Q: The target is the toxin RelE from Actinomycetota: MTDQRYELVVAPTVRRQLTETLPEAVAFAAYEFITGPLLDNPHRVGKRLRPPLDDRHSARRGTYRVIYRIDDVHRRVTVVGVFSRADAYRKQ

The starting nanobody, numbered sequentially, is: EVQLVESGGGVVQPGRSLRLSCAASGFTLAYFGESWVRQAPGKGLEWIGDIEDDGDTDYNPSLKSLVTISRDDSTNTLYLQMNSLRAEDTAIYYCAKYSLVGDDVEILWGKGTLVTVSS

A: All structures and binding changes here come from computational prediction, not laboratory measurement.

Q: Binder G33, in CDR1, has no consistent target contact. Does the G33V variant bind more tightly than the starting design?

A: Yes, it is predicted to bind more tightly, and it is kept. Valine rests against target R65, probably filling space that glycine leaves empty.

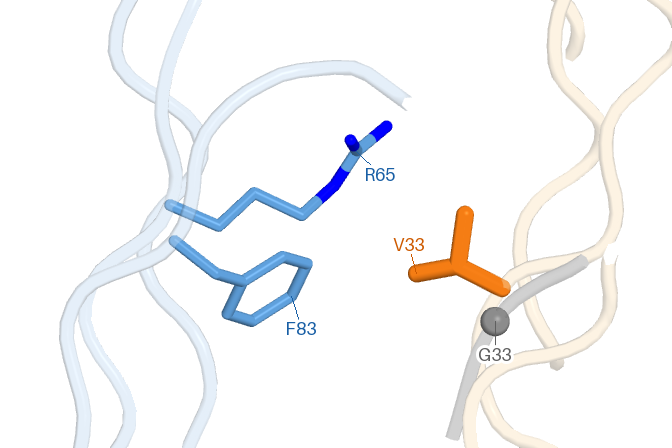
G33V near target R65 and F83, with the old residue gray, the new one orange and target residues blue. The close-ups each come from a single predicted structure, whose polar contacts are dashed; the text counts only contacts that most of the models share.

Q: In CDR3, L100 touches target L53, R56 and I67. Does L100F improve recognition?

A: Yes, predicted recognition improves, so F100 stays. The ring keeps those partners and reaches target V80. Broader hydrophobic contact may outweigh the salt bridges that binder D103 loses.

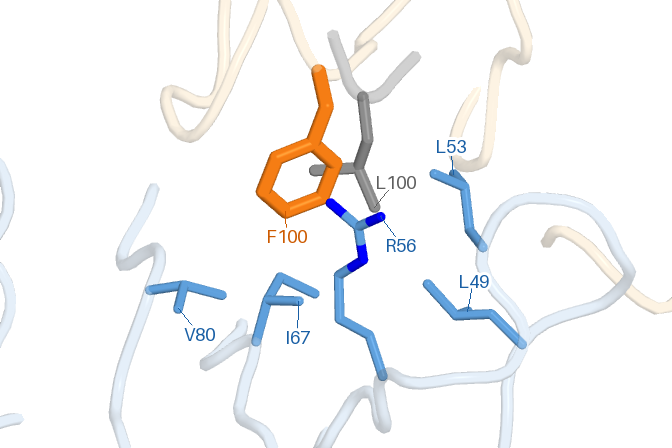
L100F among target L49, L53, R56, I67 and V80.

Q: In CDR2, E52 forms salt bridges with target R60 and R65, while D53 touches target L49 and holds R50 through hydrogen bonds and a salt bridge. I only have budget for variants that improve binding. Does E52D with D53Y qualify?

A: It doesn't; predicted binding drops sharply. No reliable bound arrangement emerges, so contacts cannot explain the loss.

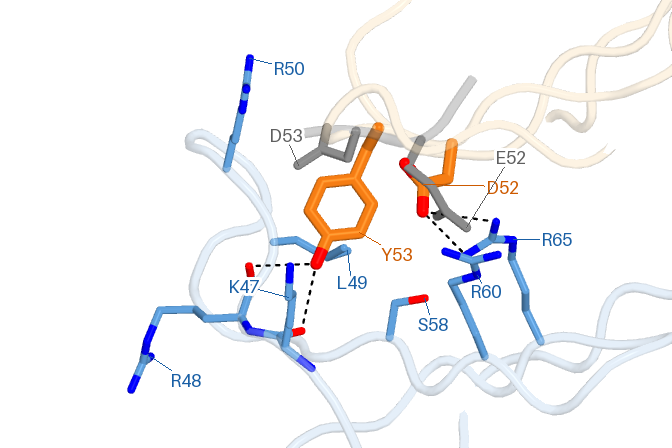
E52D and D53Y with target L49, R50, R60 and R65.

Q: If D53Y were built alone, replacing that same partner of target R50, would it beat the best design so far?

A: Probably not; it is expected to fall far short. Tyrosine still touches target L49 and R50 and hydrogen bonds to the R48 backbone. The salt bridge disappears and binder F32 leaves target L53, so both charge and fit may matter in this setting.

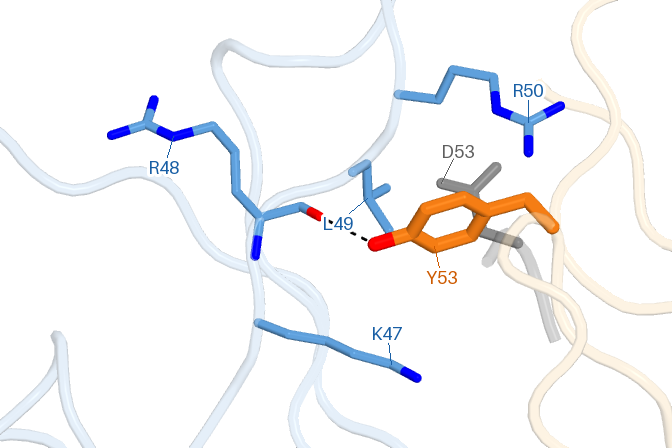
D53Y beside target K47, R48, L49 and R50.

Q: L29 in CDR1 has no lasting target contact, and V105 in CDR3 lies against target F83. Does the variant with L29S and V105Y bind more tightly?

A: Yes, modelled binding is tighter, and both mutations carry forward. S29 stays off the target, while Y105 spans target T13, Q17 and F83. That wider reach is a plausible cause, though neither mutation is isolated. Binder D53 also loses its salt bridge to target R50.

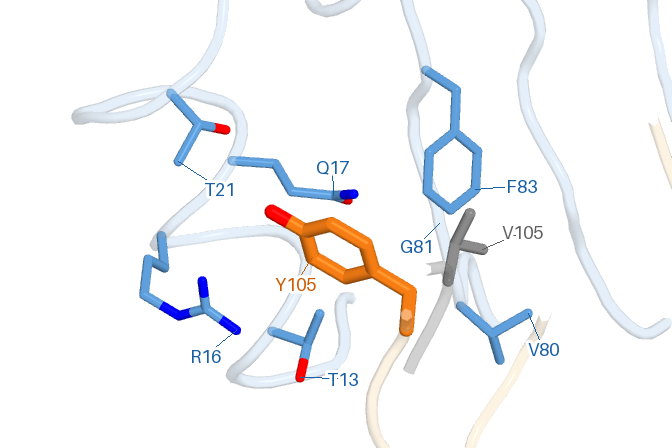
V105Y with target T13, Q17 and F83.

Q: Binder D53 still hydrogen bonds to target R50, CDR3's A96 grazes target A86, and binder F100 covers target L53, R56, I67, V80 and F83. Do D53Y, A96L and F100K together improve recognition?

A: No, predicted recognition worsens greatly. Y53 lies along target K47, L49 and R50, and L96 meets target A86. K100 loses target I67, V80 and F83 and puts positive charge near target R56. That looks unfavorable, but the other mutations may share the blame.

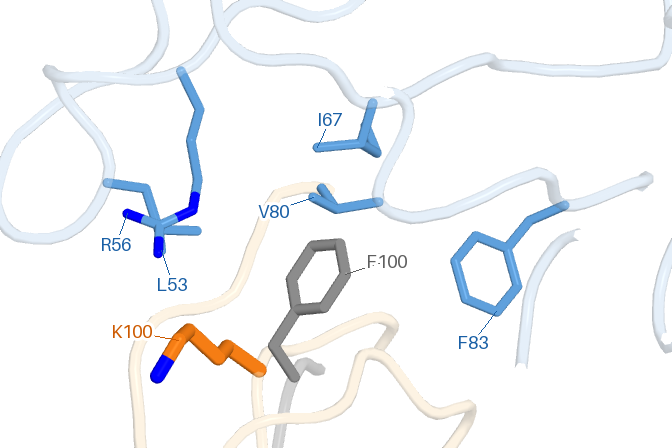
F100K among target L53, R56, I67, V80 and F83.

Q: In CDR2, E52 pairs with target K47, R60 and R65, and T57 brushes target R60. CDR3's D104 pairs with target R16. Does a variant with E52W, T57N and D104Y merit my budget?

A: It doesn't; computed binding goes down. The binder shifts, with W52 against target R65 and F83, Y104 against target P12, and N57 making no stable contact. Giving up acidic partners for basic target residues may cost more than the rings return.

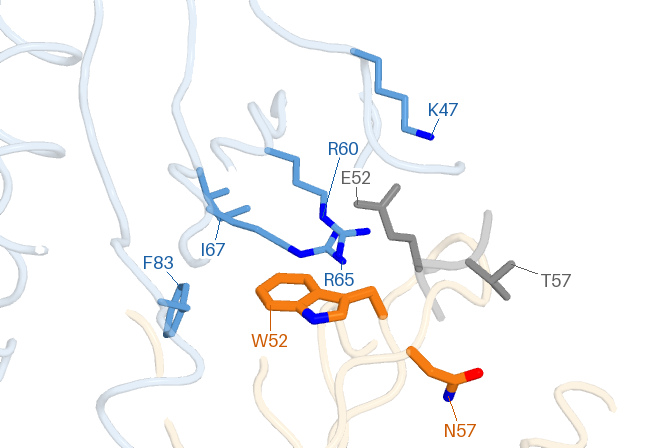
E52W and T57N near target K47, R60, R65 and F83.

Q: D53N puts a neutral amide in place of the aspartate bonded to target R50. Would it beat the best design so far?

A: Probably not; the prediction puts it far behind. Asparagine touches target L49 and R50 and still bonds to the R50 backbone, but the binder moves and its F32 and V33 lose contacts. General attraction to this basic region may matter, although D53 has no salt bridge to lose here.

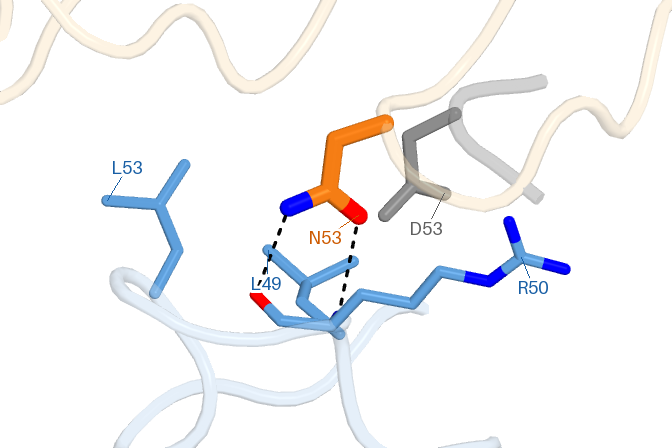
D53N beside target L49, R50 and L53.

Q: With S29 and Y105 now present, does swapping that R50-bonded aspartate through D53Y alone give tighter binding?

A: No; predicted binding is much weaker. Tyrosine leans on target R50 without the hydrogen bonds, whose loss probably contributes.

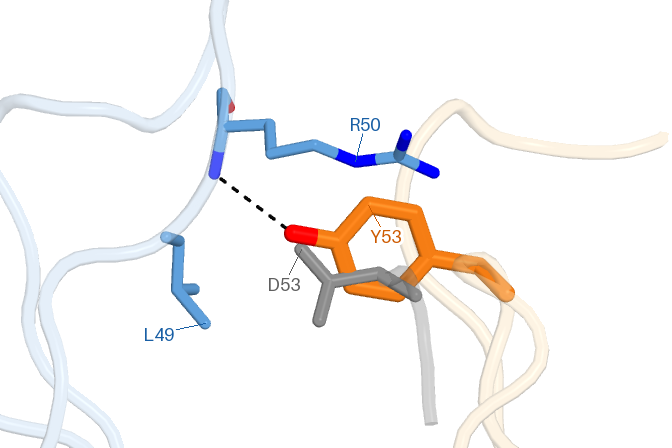
D53Y with target L49 and R50.

Q: Binder V101, in CDR3, makes no regular target contact. Does combining V101L with that same D53Y improve recognition?

A: No, modelled recognition is far worse. L101 finds no steady partner, and Y53 keeps only its bonding to the target R50 backbone. Binder Y31 takes over target I67 and F83 from binder F32, suggesting an unfavorable rearrangement of CDR1.

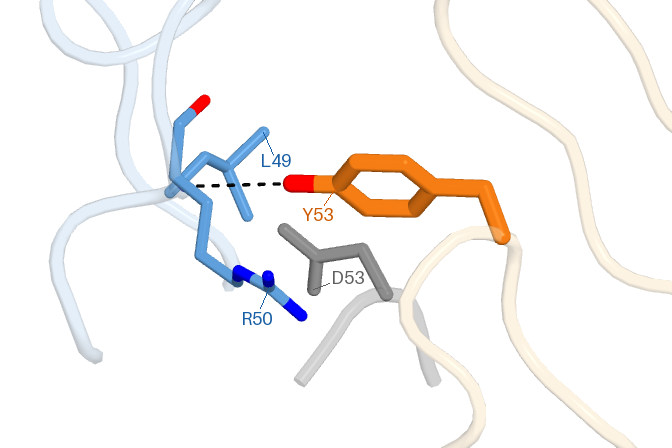
D53Y next to target L49 and R50.

Q: CDR1's A30 sits on target P52 and L53. Binder E52 pairs with target K47, R60 and R65, and binder D53 bonds to target R50. Does A30Y with E52D and D53Y qualify for my budget?

A: It qualifies; predicted binding goes up, and all three are kept. The binder repositions, with Y30 on target P52 and L53 and D52 paired with target R60. Y53 nestles against target L49, R50 and L53 and hydrogen bonds to the backbone of R50 and P51. The new orientation may let tyrosine fit. A30Y cannot take sole credit, since the earlier variant with E52D and D53Y also lacks S29 and Y105.

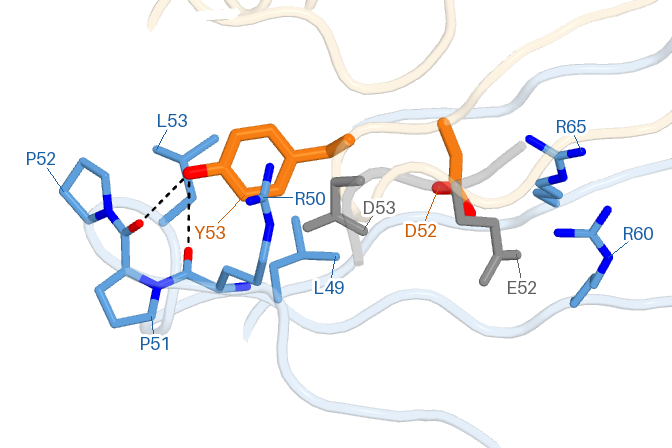
E52D and D53Y with target L49, R50, P51, L53 and R60.

Q: Binder V33 now touches target F83, Y53 holds the target segment around R50, and D104 touches target A11 and hydrogen bonds to T13. Would V33L, Y53D and D104E together beat the best design so far?

A: Probably not; they are expected to fall short. L33 meets target R65 instead, D53 bonds to target R50 without the ring's packing, and E104 only skims target T13. The reduced contact at either of the latter sites could explain it.

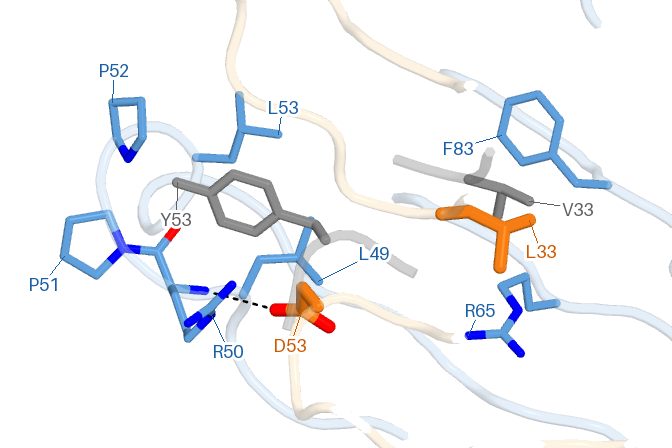
Y53D and V33L near target L49, R50, R65 and F83.

Q: CDR1's F32 lies on target I67, G81 and V82, with binder Y53 at target R50 and binder D104 at target T13. Does the variant with F32D, Y53F and D104R bind more tightly?

A: No; computed binding is far weaker. D32 pairs with target R65, F53 touches target K47 and L49 without hydrogen bonding, and R104 scarcely reaches target T13. The new salt bridge apparently cannot repay the lost packing and hydrogen bonds.

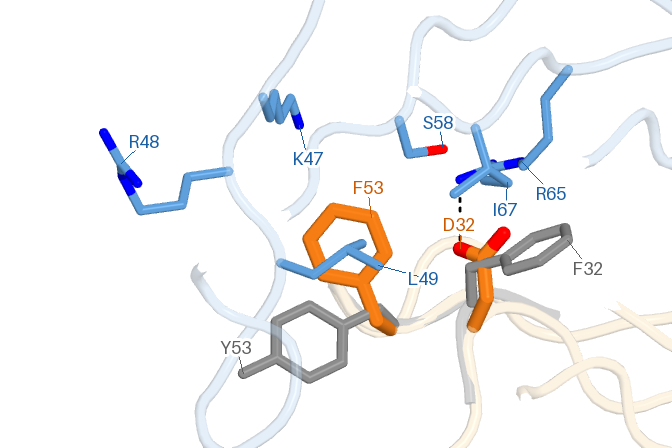
Y53F and F32D near target K47, L49, R65 and I67, with the old binder overlaid on the new pose.

Q: In CDR2, D54 forms a salt bridge and hydrogen bond with target R50, and D58 grazes target R60 and R65. Do D54W and D58E, with F32G removing the ring from target I67, improve recognition?

A: No, predicted recognition deteriorates badly, and the complex is too uncertain to assign contacts. Losing the ring or the charge pairing could be responsible.

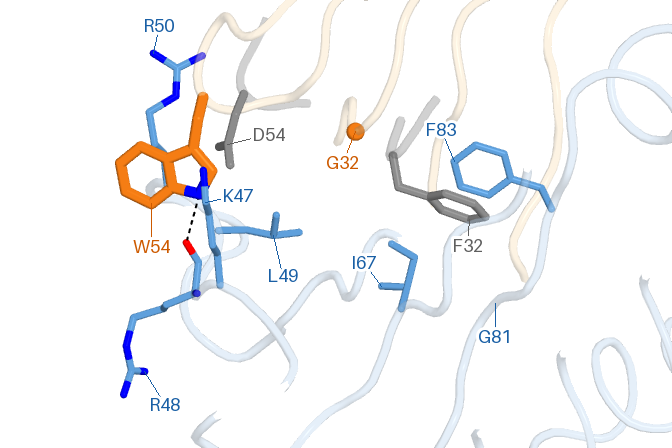
D54W and F32G with target R50, I67, G81 and F83.

Q: In CDR3, G102 brushes target R56, D104 bonds to target T13, and Y105 covers target T13, V14, G81 and V82. Is a variant with G102E, D104K and Y105W worth my budget?

A: It isn't; modelled binding falls steeply. E102 has no stable partner, and K104 hardly meets target T13. W105 contacts target G81, V82 and F83 but leaves T13 and V14. A looser hold on that helix is a plausible cause.

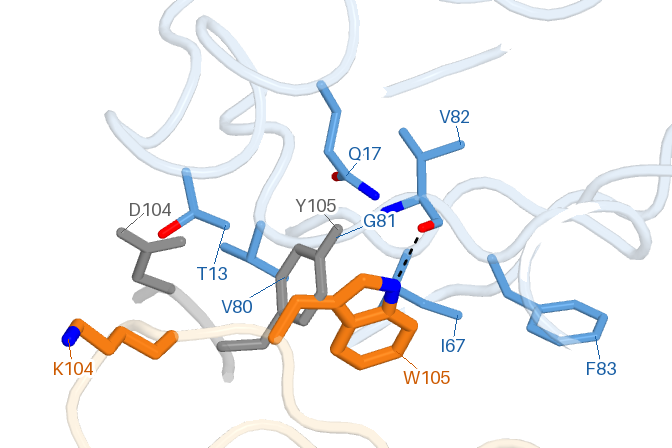
Y105W and D104K near target T13, G81, V82 and F83.

Q: Would F32L alone, replacing the ring on target I67, G81 and V82, beat the best design so far?

A: Probably not; it is predicted to fall far short. Leucine retains only target I67, suggesting that this site needs the ring's size and shape as well as hydrophobicity.

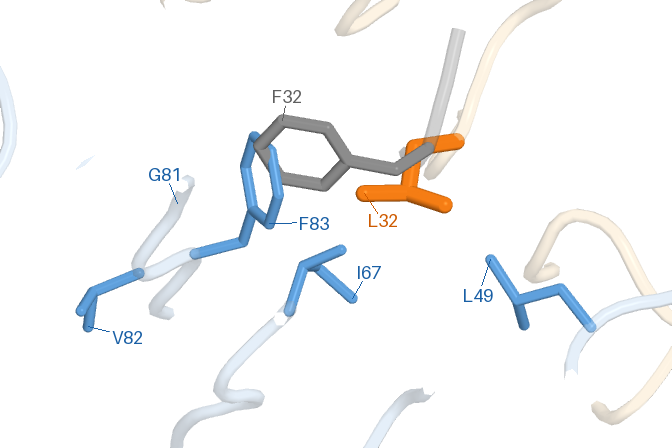
F32L among target L49, I67, G81, V82 and F83.

Q: Which design is best overall?

A: It carries L29S, A30Y, G33V, E52D, D53Y, L100F and V105Y, and is predicted to bind far better than the start, with a confidently modelled interface: EVQLVESGGGVVQPGRSLRLSCAASGFTSYYFVESWVRQAPGKGLEWIGDIDYDGDTDYNPSLKSLVTISRDDSTNTLYLQMNSLRAEDTAIYYCAKYSFVGDDYEILWGKGTLVTVSS

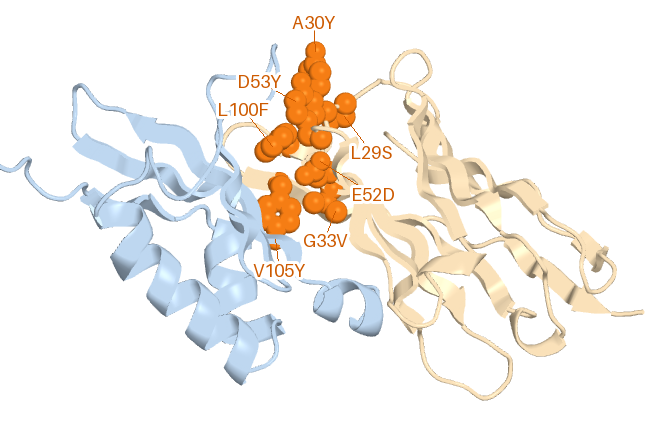
The final complex, with the target pale blue, the binder pale orange and mutated side chains as orange spheres.

Q: What does this target want from a binder?

A: The predictions favor aromatic rings over the target surface formed by L53, I67, G81 and V82. Single mutations support phenylalanine at binder positions 32 and 100, and valine over glycine at 33. Binder Y30 and Y105 have support only in combinations. Framework residues V37, L45 and W47 cover the target's helix around A88 and Y89.

Around these, the predictions favor acidic side chains: binder D50, D52, D54 and D103 pair with target R65, R60, R50 and R69 respectively, while binder D104 hydrogen bonds to target T13. Binder position 53 depends on context, with aspartate favored until tyrosine arrives alongside Y30 and D52.

They disfavor shrinking binder F32 or swapping D53 alone for tyrosine or asparagine. Combined mutations also argue, less directly, against positive charge at binder positions 100 and 104 and tryptophan at 52 and 54.